# Nanobody substitutions at a basic site on a Corynebacterium integrase

The site on this tyrosine-type recombinase/integrase from Corynebacterium posed a problem of mixed chemistry. A helix lined with arginines lay beside a glutamate and a patch of nonpolar side chains, so a binder had to accommodate both charges while covering hydrophobic surface.

Target sequence: MPDALIADALQAAPNDVRLAIEIMAVCGLRRAECACVHARDVEPVGKGWMLRVKGKGGHVRTVPCPARLARRISSAGAWLFPGDDHGHISPAWLGKRVTRYLPEGWTPHKLRHRFASVAYADGGRDLRAVQAALGHASIATTQIYVSTDDDAVARSVQAAWKIAI

Starting nanobody (VHH): QVQLQESGGGLVQPGGSLRLSCAASGFTISKYDMSWVRQAPGEGREWVSDIDPIDGDTYYADSVKGRFTIARDNVKNTLYLLMDSLKSDDTAVYYCARDKKYHAFSWDDFYWGQGTQVTVSS

The predicted pose of the binder on its target:
């Protein structure tokens, strides 16, 4: 998905949908992960911020979080997207709301795909760093992630944070 | 050149009030995420409040909700922090800050003012 289309969606969307689009396109979260973002999941690390993500299979990962998103998540004080699914929005409902503001044929999955493509292309073509940020966990993938340079993961994620606005 | 100049700090008793100002030049304040950030002695920087350029919504750290109010005057190109019900824990240098780019990842990615000292003590 081109960055201009993401920027158009951000300008048109209500604030909560705008945050969901940014999290999926910039931090690479799955729809189900995005629905479960909680203020407690953001913490300062060094001069920046990290977002803790509980992914598929119960695996936990951290991804760099830009200051703007970190502030919005922190100020929620609770679930970023409240709802009736154990206190947060259901992933299906979040997905439907996001898709309404995306170009025809675009989905939350394509926002995450945009993150992966940009992180790979602009972050030094480090597939292991991209897989670590995406949370593509298996036993083999987990062993690769243990050996992955933390700076390489940060570089790949930071490269994906370019959005024309 | 982007410049930020804070003023309005001082010594105040617990329960007191202050209004901080941040005069901005070199950019239009309403087009950017504008933030107040504070740093207590021996501590790291702590985000306090910001105001969103797109919809003008305001956001606050839990520690200041209900006591502090961020506002801006687009004619004067000035950001404000109205502080009420001040506590000793609010003692800090207060900075006005702007992201250098839309997706700042660290405190190094901000333009900073020189700060204004707020001291709350009896």
């Amino acid at each position: 998905m081109p960055d201009a289309l993401i920027a158009d969606a951000l300008q048109a969307a209500p604030n909560d949908v705008r945050l969901a689009i940014e999290i999926m396109a910039v931090c690479g979260l799955r729809r189900a992960e995005c629905a479960c973002v909680h203020a407690r999941d953001v913490e300062p690390v060094g001069k920046g911020w990290m977002l803790r993500v509980k992914g598929k299979g119960g695996h936990v990962r951290t991804v760099p979080c830009p200051a703007r998103l970190a502030r919005r998540i922190s100020s929620a004080g609770a679930w970023l997207f409240p709802g009736d699914d154990h206190g947060h929005i259901s992933p299906a409902w979040l997905g439907k709301r996001v898709t309404r503001y995306l170009p025809e044929g675009w989905t939350p999955h394509k926002l995450r795909h945009r993150f992966a493509s940009v992180a790979y292309a602009d972050g030094g073509r480090d597939l292991r760093a991209v897989q670590a940020a995406l949370g593509h966990a298996s036993i083999a993938t987990t062993q690769i992630y243990v050996s992955t340079d933390d700076d390489a993961v940060a570089r790949s994620v930071q490269a994906a944070w370019k959005i024309a606005i | 050149q982007v410049q930020l100049q804070e003023s309005g700090g001082g010594l105040v008793q617990p329960g007191g009030s202050l209004r901080l100002s941040c005069a901005a030049s070199g950019f239009t304040i309403s087009k950017y995420d504008m933030s107040w950030v504070r740093q207590a002695p021996g501590e790291g920087r702590e985000w306090v409040s910001d105001i969103d350029p797109i919809d003008g919504d305001t956001y606050y750290a839990d520690s200041v909700k209900g006591r502090f109010t961020i506002a801006r005057d687009n004619v004067k190109n000035t950001l404000y922090l109205l502080m009420d019900s001040l506590k000793s824990d609010d003692t800090a240098v207060y900075y006005c800050a702007r992201d250098k780019k839309y997706h700042a990842f660290s405190w190094d990615d901000f333009y900073w003012g020189q700060g204004t000292q707020v001291t709350v003590s009896s």

Numbering ran sequentially along each chain, not by an antibody scheme. Initially, binder Asp33, Asp50 and Asp52 faced the target helix bearing Arg68, Arg71 and Arg72, while CDR3 reached target Lys47, Pro66 and Trp161. All structures, and every verdict on whether binding rose, fell or held, were computed rather than measured.

## 1. p.Asp50Glu + p.Phe105Arg

Predicted affinity was much lower with p.Asp50Glu + p.Phe105Arg than for the starting design, which remained the current lead. In CDR2, Asp50 had formed salt bridges with target Arg71 and Arg72, while CDR3 Phe105 had rested against target Cys65 and Pro66. The variant could not be placed reliably. A longer acid or an added positive charge could have been responsible.

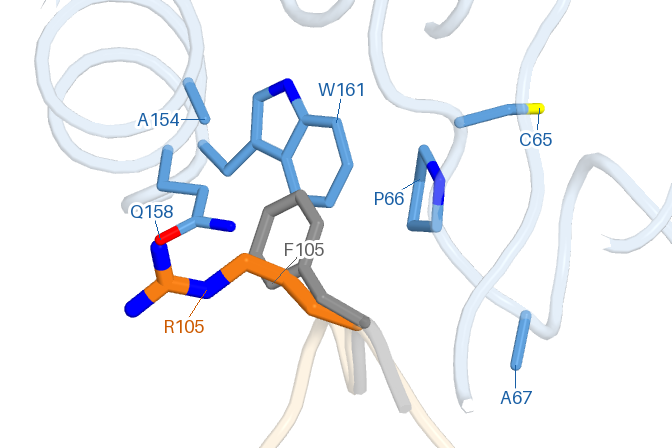
The p.Phe105Arg variant laid onto the earlier pose near target Cys65, Pro66 and Trp161, with the old side chain gray, the new one orange and target residues blue. Each close-up shows one of several predicted models, with close polar atoms joined by dashes; the discussion ignores those that don't recur across predictions.

## 2. p.His103Tyr

The CDR3 substitution p.His103Tyr gave higher predicted affinity and became the current lead. Histidine had touched target Val26 and Trp161. Tyrosine kept those contacts, added packing against target Glu22, Pro66 and Ile163, and hydrogen-bonded to Glu22. Its larger ring and hydroxyl apparently suited a nonpolar patch edged by an acid.

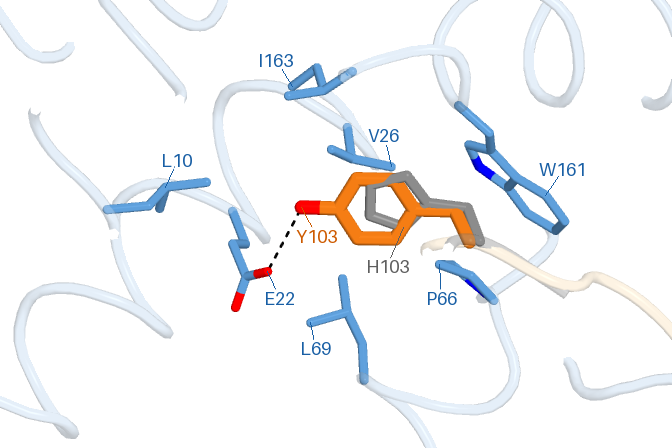
The p.His103Tyr site with target Glu22, Val26, Pro66, Trp161 and Ile163.

## 3. p.Asp52Thr + p.Phe105Met

With p.Asp52Thr + p.Phe105Met, predicted affinity was higher, and both were carried forward. Asp52 in CDR2 had paired with target Arg18, Arg68 and Arg72, whereas threonine only grazed the surface. Met105 lay against target Gln158 and Trp161, as Phe105 had in the preceding lead. Binder Asp33 lost its salt bridge to target Arg71, and binder Tyr102 its hydrogen bond to target Arg68. These contacts did not explain the gain, and neither substitution could be credited alone.

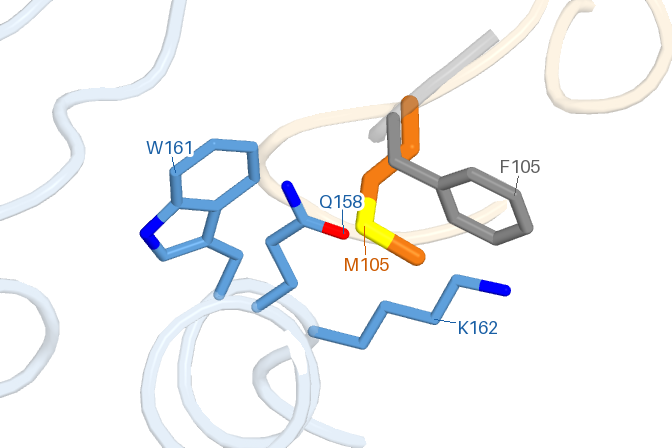
The p.Phe105Met site beside target Gln158 and Trp161, with the old binder laid onto the new pose.

## 4. p.Thr52Trp + p.Pro53Tyr

The CDR2 pair p.Thr52Trp + p.Pro53Tyr lowered predicted affinity sharply. Thr52 had brushed target Asn15, Arg18 and Arg72, and Pro53 had leaned on Arg18. No dependable binding geometry emerged, perhaps because adjacent aromatics crowded the loop or because proline had maintained its shape.

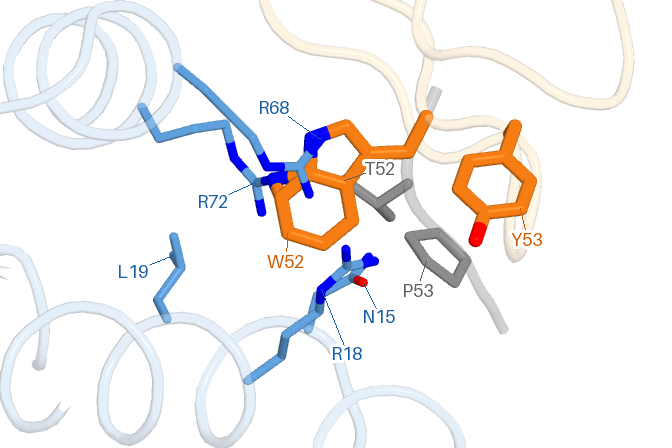
The p.Thr52Trp + p.Pro53Tyr sites near target Asn15, Arg18 and Arg72.

## 5. p.Tyr102Gln + p.Asp109Arg

Far lower predicted affinity followed p.Tyr102Gln + p.Asp109Arg in CDR3. Tyr102 had contacted target Leu10 and Ile163 and hydrogen-bonded to target Glu22; Asp109 had no consistent partner on the target. The variant's placement was uncertain. Losing the ring might have mattered, as might reversing a charge near a basic surface.

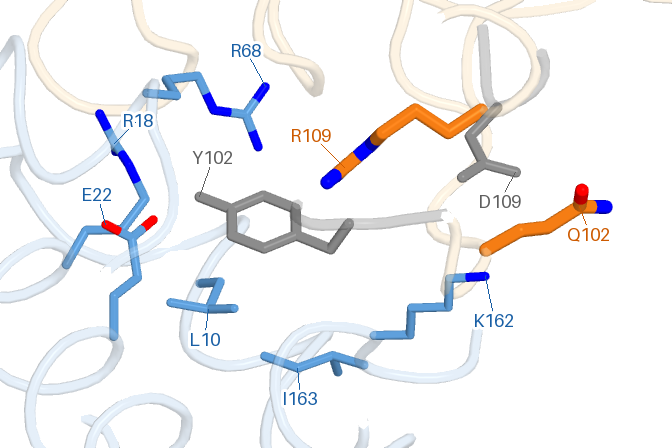
The p.Tyr102Gln + p.Asp109Arg variant laid onto the earlier pose, with target Leu10, Glu22 and Ile163.

## 6. p.Thr52Ile + p.Pro53Ile

Predicted affinity fell steeply with p.Thr52Ile + p.Pro53Ile. The light contacts of Thr52 and the packing of Pro53 against target Arg18 gave way to an unresolved pose. As in step 4, proline was removed and bulk added, so the two explanations remained entangled.

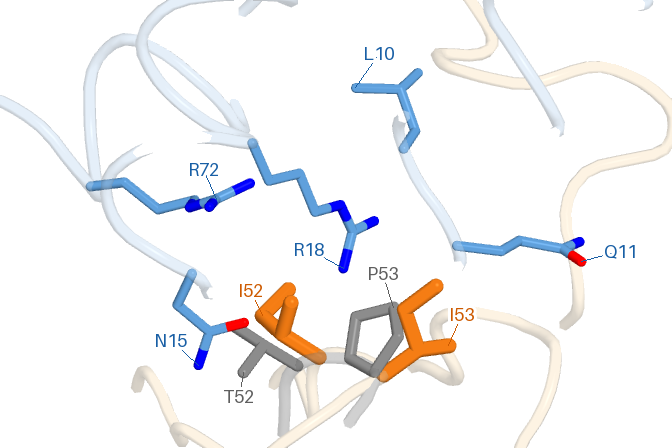
The p.Thr52Ile + p.Pro53Ile sites near target Asn15, Arg18 and Arg72.

## 7. p.Tyr102Glu

On its own, p.Tyr102Glu left predicted affinity essentially unchanged and was not retained. Glutamate gave up the ring's packing and sat near the like charge of target Glu22, but gained a salt bridge with target Arg68. These effects plausibly cancelled. The ring therefore seemed dispensable, shifting suspicion in step 5 toward binder Arg109 without proving it responsible.

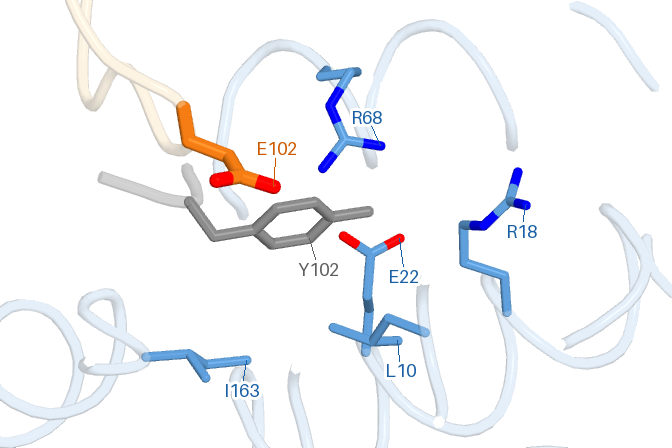
The p.Tyr102Glu site with target Leu10, Glu22 and Arg68.

## 8. p.Asp33Tyr + p.Tyr103Phe

The p.Asp33Tyr + p.Tyr103Phe variant had lower predicted affinity than the current lead. In CDR1, position 33 traded salt bridges with target Arg68 and Arg72 for hydrogen bonds to target Glu22 and Arg72. Binder Phe103 kept much of its packing and gained a backbone hydrogen bond with target Trp161, but lost the bond to Glu22. Binder Asp50 also switched from Arg72 to Arg68. Either the missing charge or the missing hydroxyl could have accounted for the decline.

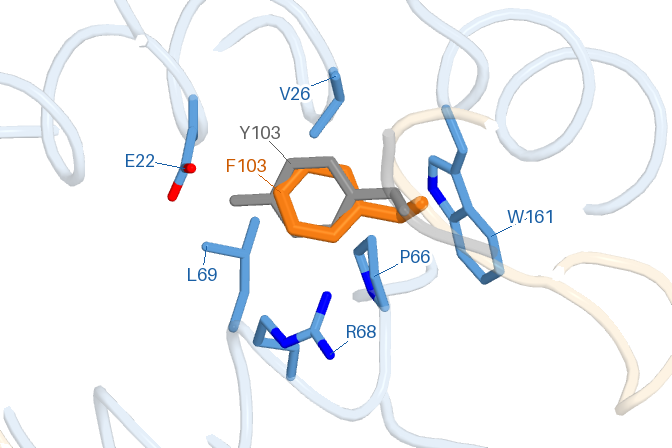
The p.Tyr103Phe site among target Glu22, Val26, Pro66 and Trp161.

## 9. p.Asp99Glu

Lengthening a CDR3 acid through p.Asp99Glu raised predicted affinity, and this variant became the current lead. Aspartate had formed a salt bridge with target Arg68. Glutamate instead paired with target Arg71 and hydrogen-bonded to the Arg68 backbone, while binder Tyr102 regained its bond to Arg68. The extra methylene probably let the same charge reach a better position along the helix.

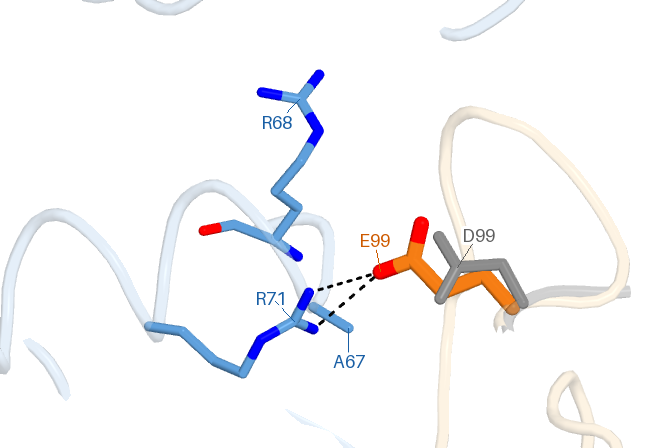
The p.Asp99Glu site beside target Arg68 and Arg71, with the old binder laid onto the new pose.

## 10. p.Glu99Thr + p.Tyr103Leu

Combining p.Glu99Thr + p.Tyr103Leu made predicted affinity much lower. Glu99 had engaged target Arg68 and Arg71, and Tyr103 had linked target Glu22 with the nonpolar patch. No trustworthy pose was obtained. Threonine lacked the charge and reach, and leucine the ring and hydroxyl, so either could have contributed.

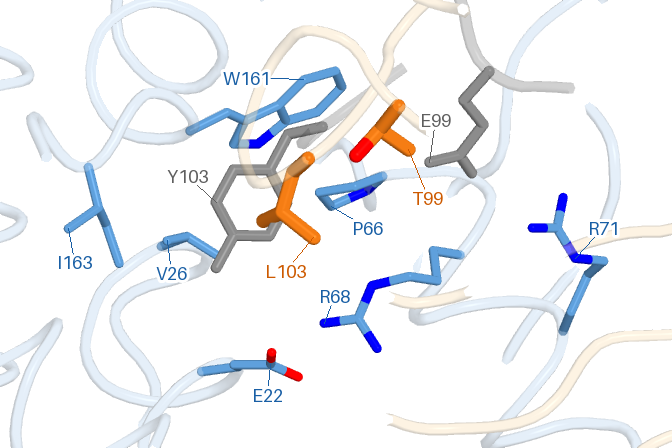
The p.Glu99Thr + p.Tyr103Leu sites with target Glu22, Arg68, Arg71 and Trp161.

## 11. p.Glu99Trp

Predicted affinity was far lower after p.Glu99Trp alone, and the complex could not be modelled with confidence. A bulky, neutral indole could not replace the salt bridge to target Arg71 and may not have fitted against the helix. Together with step 9, this suggested a need for an acid of suitable length.

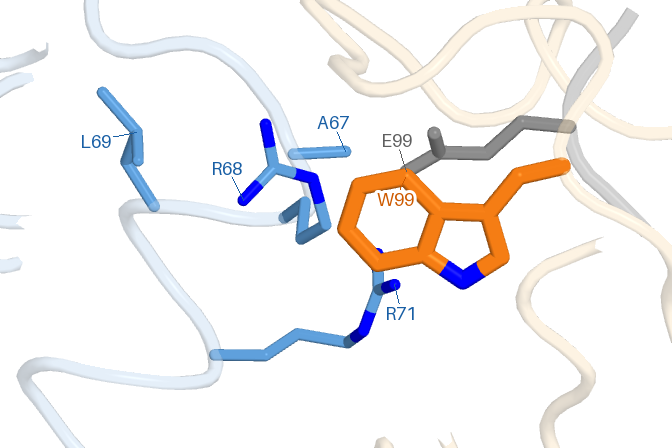
The p.Glu99Trp variant laid onto the earlier pose near target Arg68 and Arg71.

## 12. p.Ala104Ser + p.Phe110Met

The CDR3 substitutions p.Ala104Ser + p.Phe110Met lowered predicted affinity. Both original residues had held target Ala67, Ala104 through a backbone hydrogen bond and Phe110 through packing. Neither replacement kept a steady contact, and the binder shifted, with its Asp50 no longer packing against target Arg71 and Arg72. Because serine had the same backbone groups, the lost bond hinted at altered loop placement.

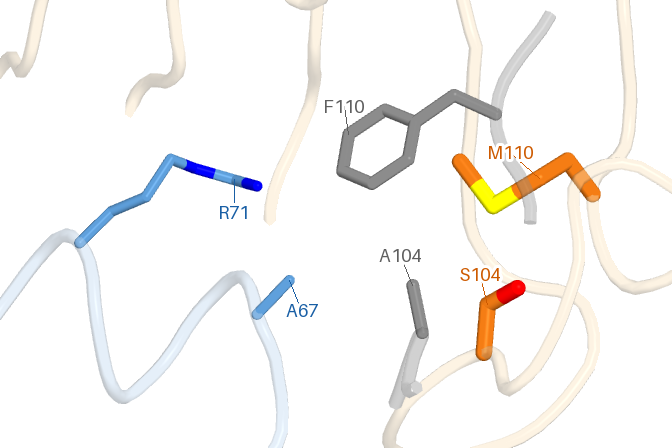
The p.Ala104Ser + p.Phe110Met sites near target Ala67 and Arg71.

## 13. p.Ser35Tyr

A large drop in predicted affinity accompanied p.Ser35Tyr in CDR1. Serine had only skimmed target Arg71, and tyrosine made similarly marginal contact with Arg68 and Arg71. Binder Glu99 and Tyr102 gained interactions with Arg68, but framework Tyr60 and Lys65 lost hydrogen bonds to target Ser75. The larger ring may have disturbed how the framework sat.

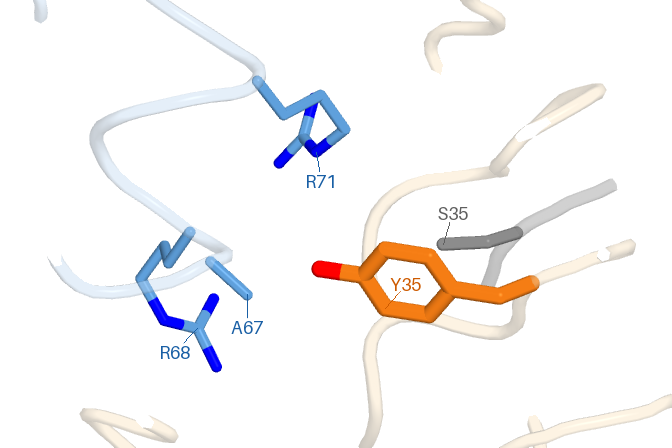
The p.Ser35Tyr site near target Ala67, Arg68 and Arg71.

## 14. p.Tyr102Val + p.Tyr103Leu

For p.Tyr102Val + p.Tyr103Leu, predicted affinity was much lower. Val102 contacted target Ala7 and Leu10, while Leu103 retained target Val26 and Pro66 but lost Trp161 and Ile163. The tyrosines' hydrogen bonds to target Glu22 disappeared and the pose moved. Nonpolar packing alone seemed insufficient here, although neither substitution was tested separately.

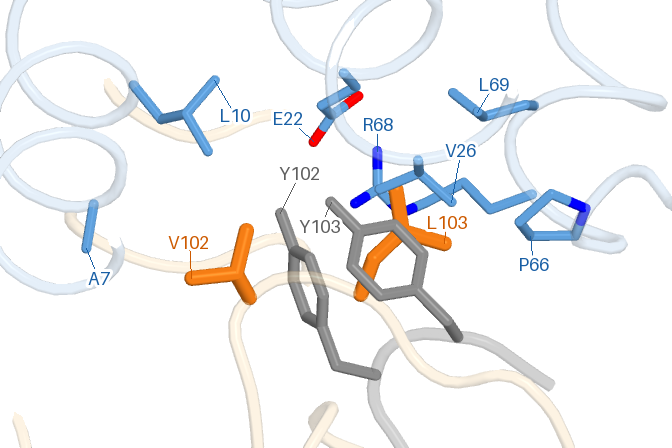
The p.Tyr102Val + p.Tyr103Leu sites with target Leu10, Glu22, Val26 and Pro66.

## 15. p.Asp108Gln

Removing a CDR3 charge with p.Asp108Gln gave far lower predicted affinity. Aspartate had lain against target Lys47 in a salt bridge, whereas glutamine found no stable partner. The binder shifted, and its Trp47 and Tyr60 lost contact with target Ser75, suggesting that the ion pair helped orient the whole nanobody.

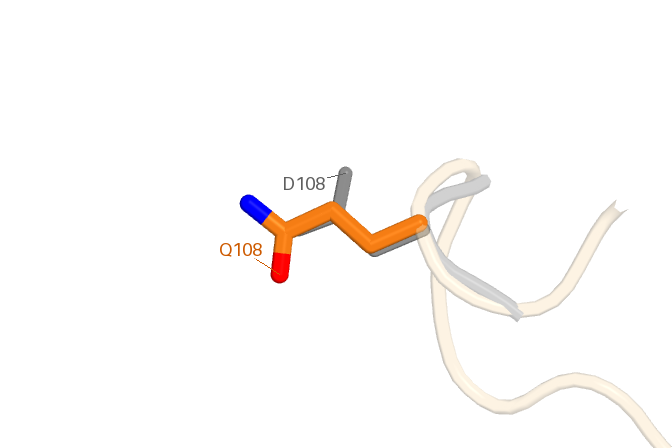
The p.Asp108Gln site, with the old binder laid onto the new pose and no target residue close enough to draw.

## 16. p.Met105Phe + p.Trp107Phe

Predicted affinity came out lower with p.Met105Phe + p.Trp107Phe. Phe105 touched target Gln158 and Trp161, as methionine had. Nearby in CDR3, Phe107 preserved the backbone hydrogen bond with target Lys47 and contact with target Trp49, but lost tryptophan's packing against Lys47. The smaller ring was a plausible cause, though the reversal at position 105 could also have contributed.

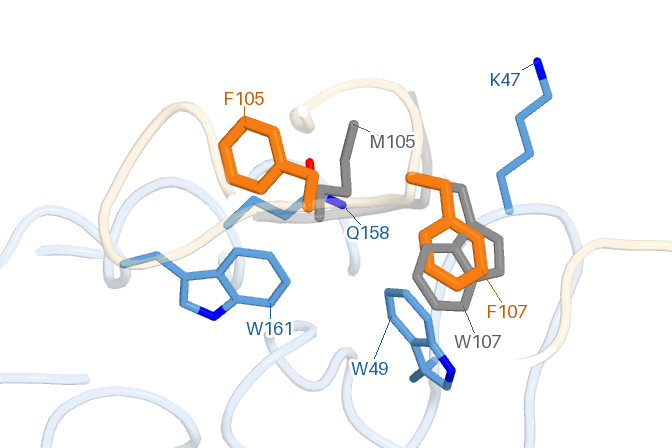
The p.Met105Phe + p.Trp107Phe sites with target Lys47, Trp49, Gln158 and Trp161.

## What the predictions favored

The best design was the lead from step 9, carrying p.Asp52Thr + p.Asp99Glu + p.His103Tyr + p.Phe105Met. Its predicted affinity was much higher than the starting design's, and its interface was modelled with confidence.

Final sequence: QVQLQESGGGLVQPGGSLRLSCAASGFTISKYDMSWVRQAPGEGREWVSDITPIDGDTYYADSVKGRFTIARDNVKNTLYLLMDSLKSDDTAVYYCAREKKYYAMSWDDFYWGQGTQVTVSS

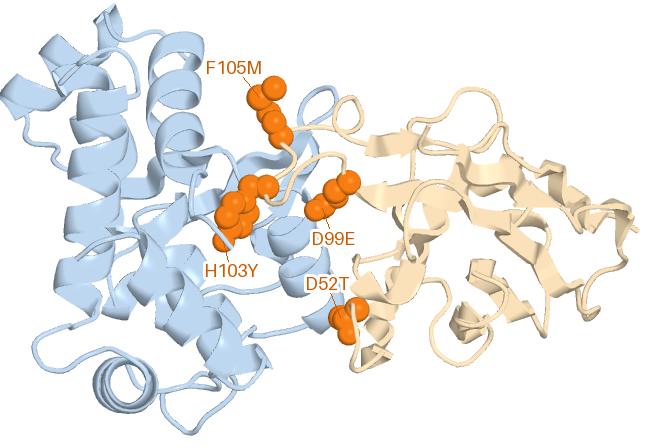
The final complex, with the target pale blue, the binder pale orange and side chains that differ from the start as orange spheres.

The predictions favored binder acids facing the target's basic residues: Asp33 at Arg72, Asp50 at Arg71 and Arg72, Glu99 at Arg71, and Asp108 at Lys47. Single substitutions supported the last two most directly. At binder position 103, they favored tyrosine, which covered the nonpolar patch while bonding to target Glu22.

Binder Ala104 and Phe110 at target Ala67, Met105 at target Trp161, Trp107 at target Lys47 and Trp49, and framework contacts with target Ser75 supported this core. Binder position 102 tolerated glutamate, and position 52 did not need an acid.

The predictions argued against bulky rings at binder positions 35 and 99 and against neutralizing Asp108. Less certainly, because the substitutions came in pairs, they disfavored adding arginine to CDR3, replacing Tyr103 with leucine, and enlarging positions 52 and 53 at the expense of the proline.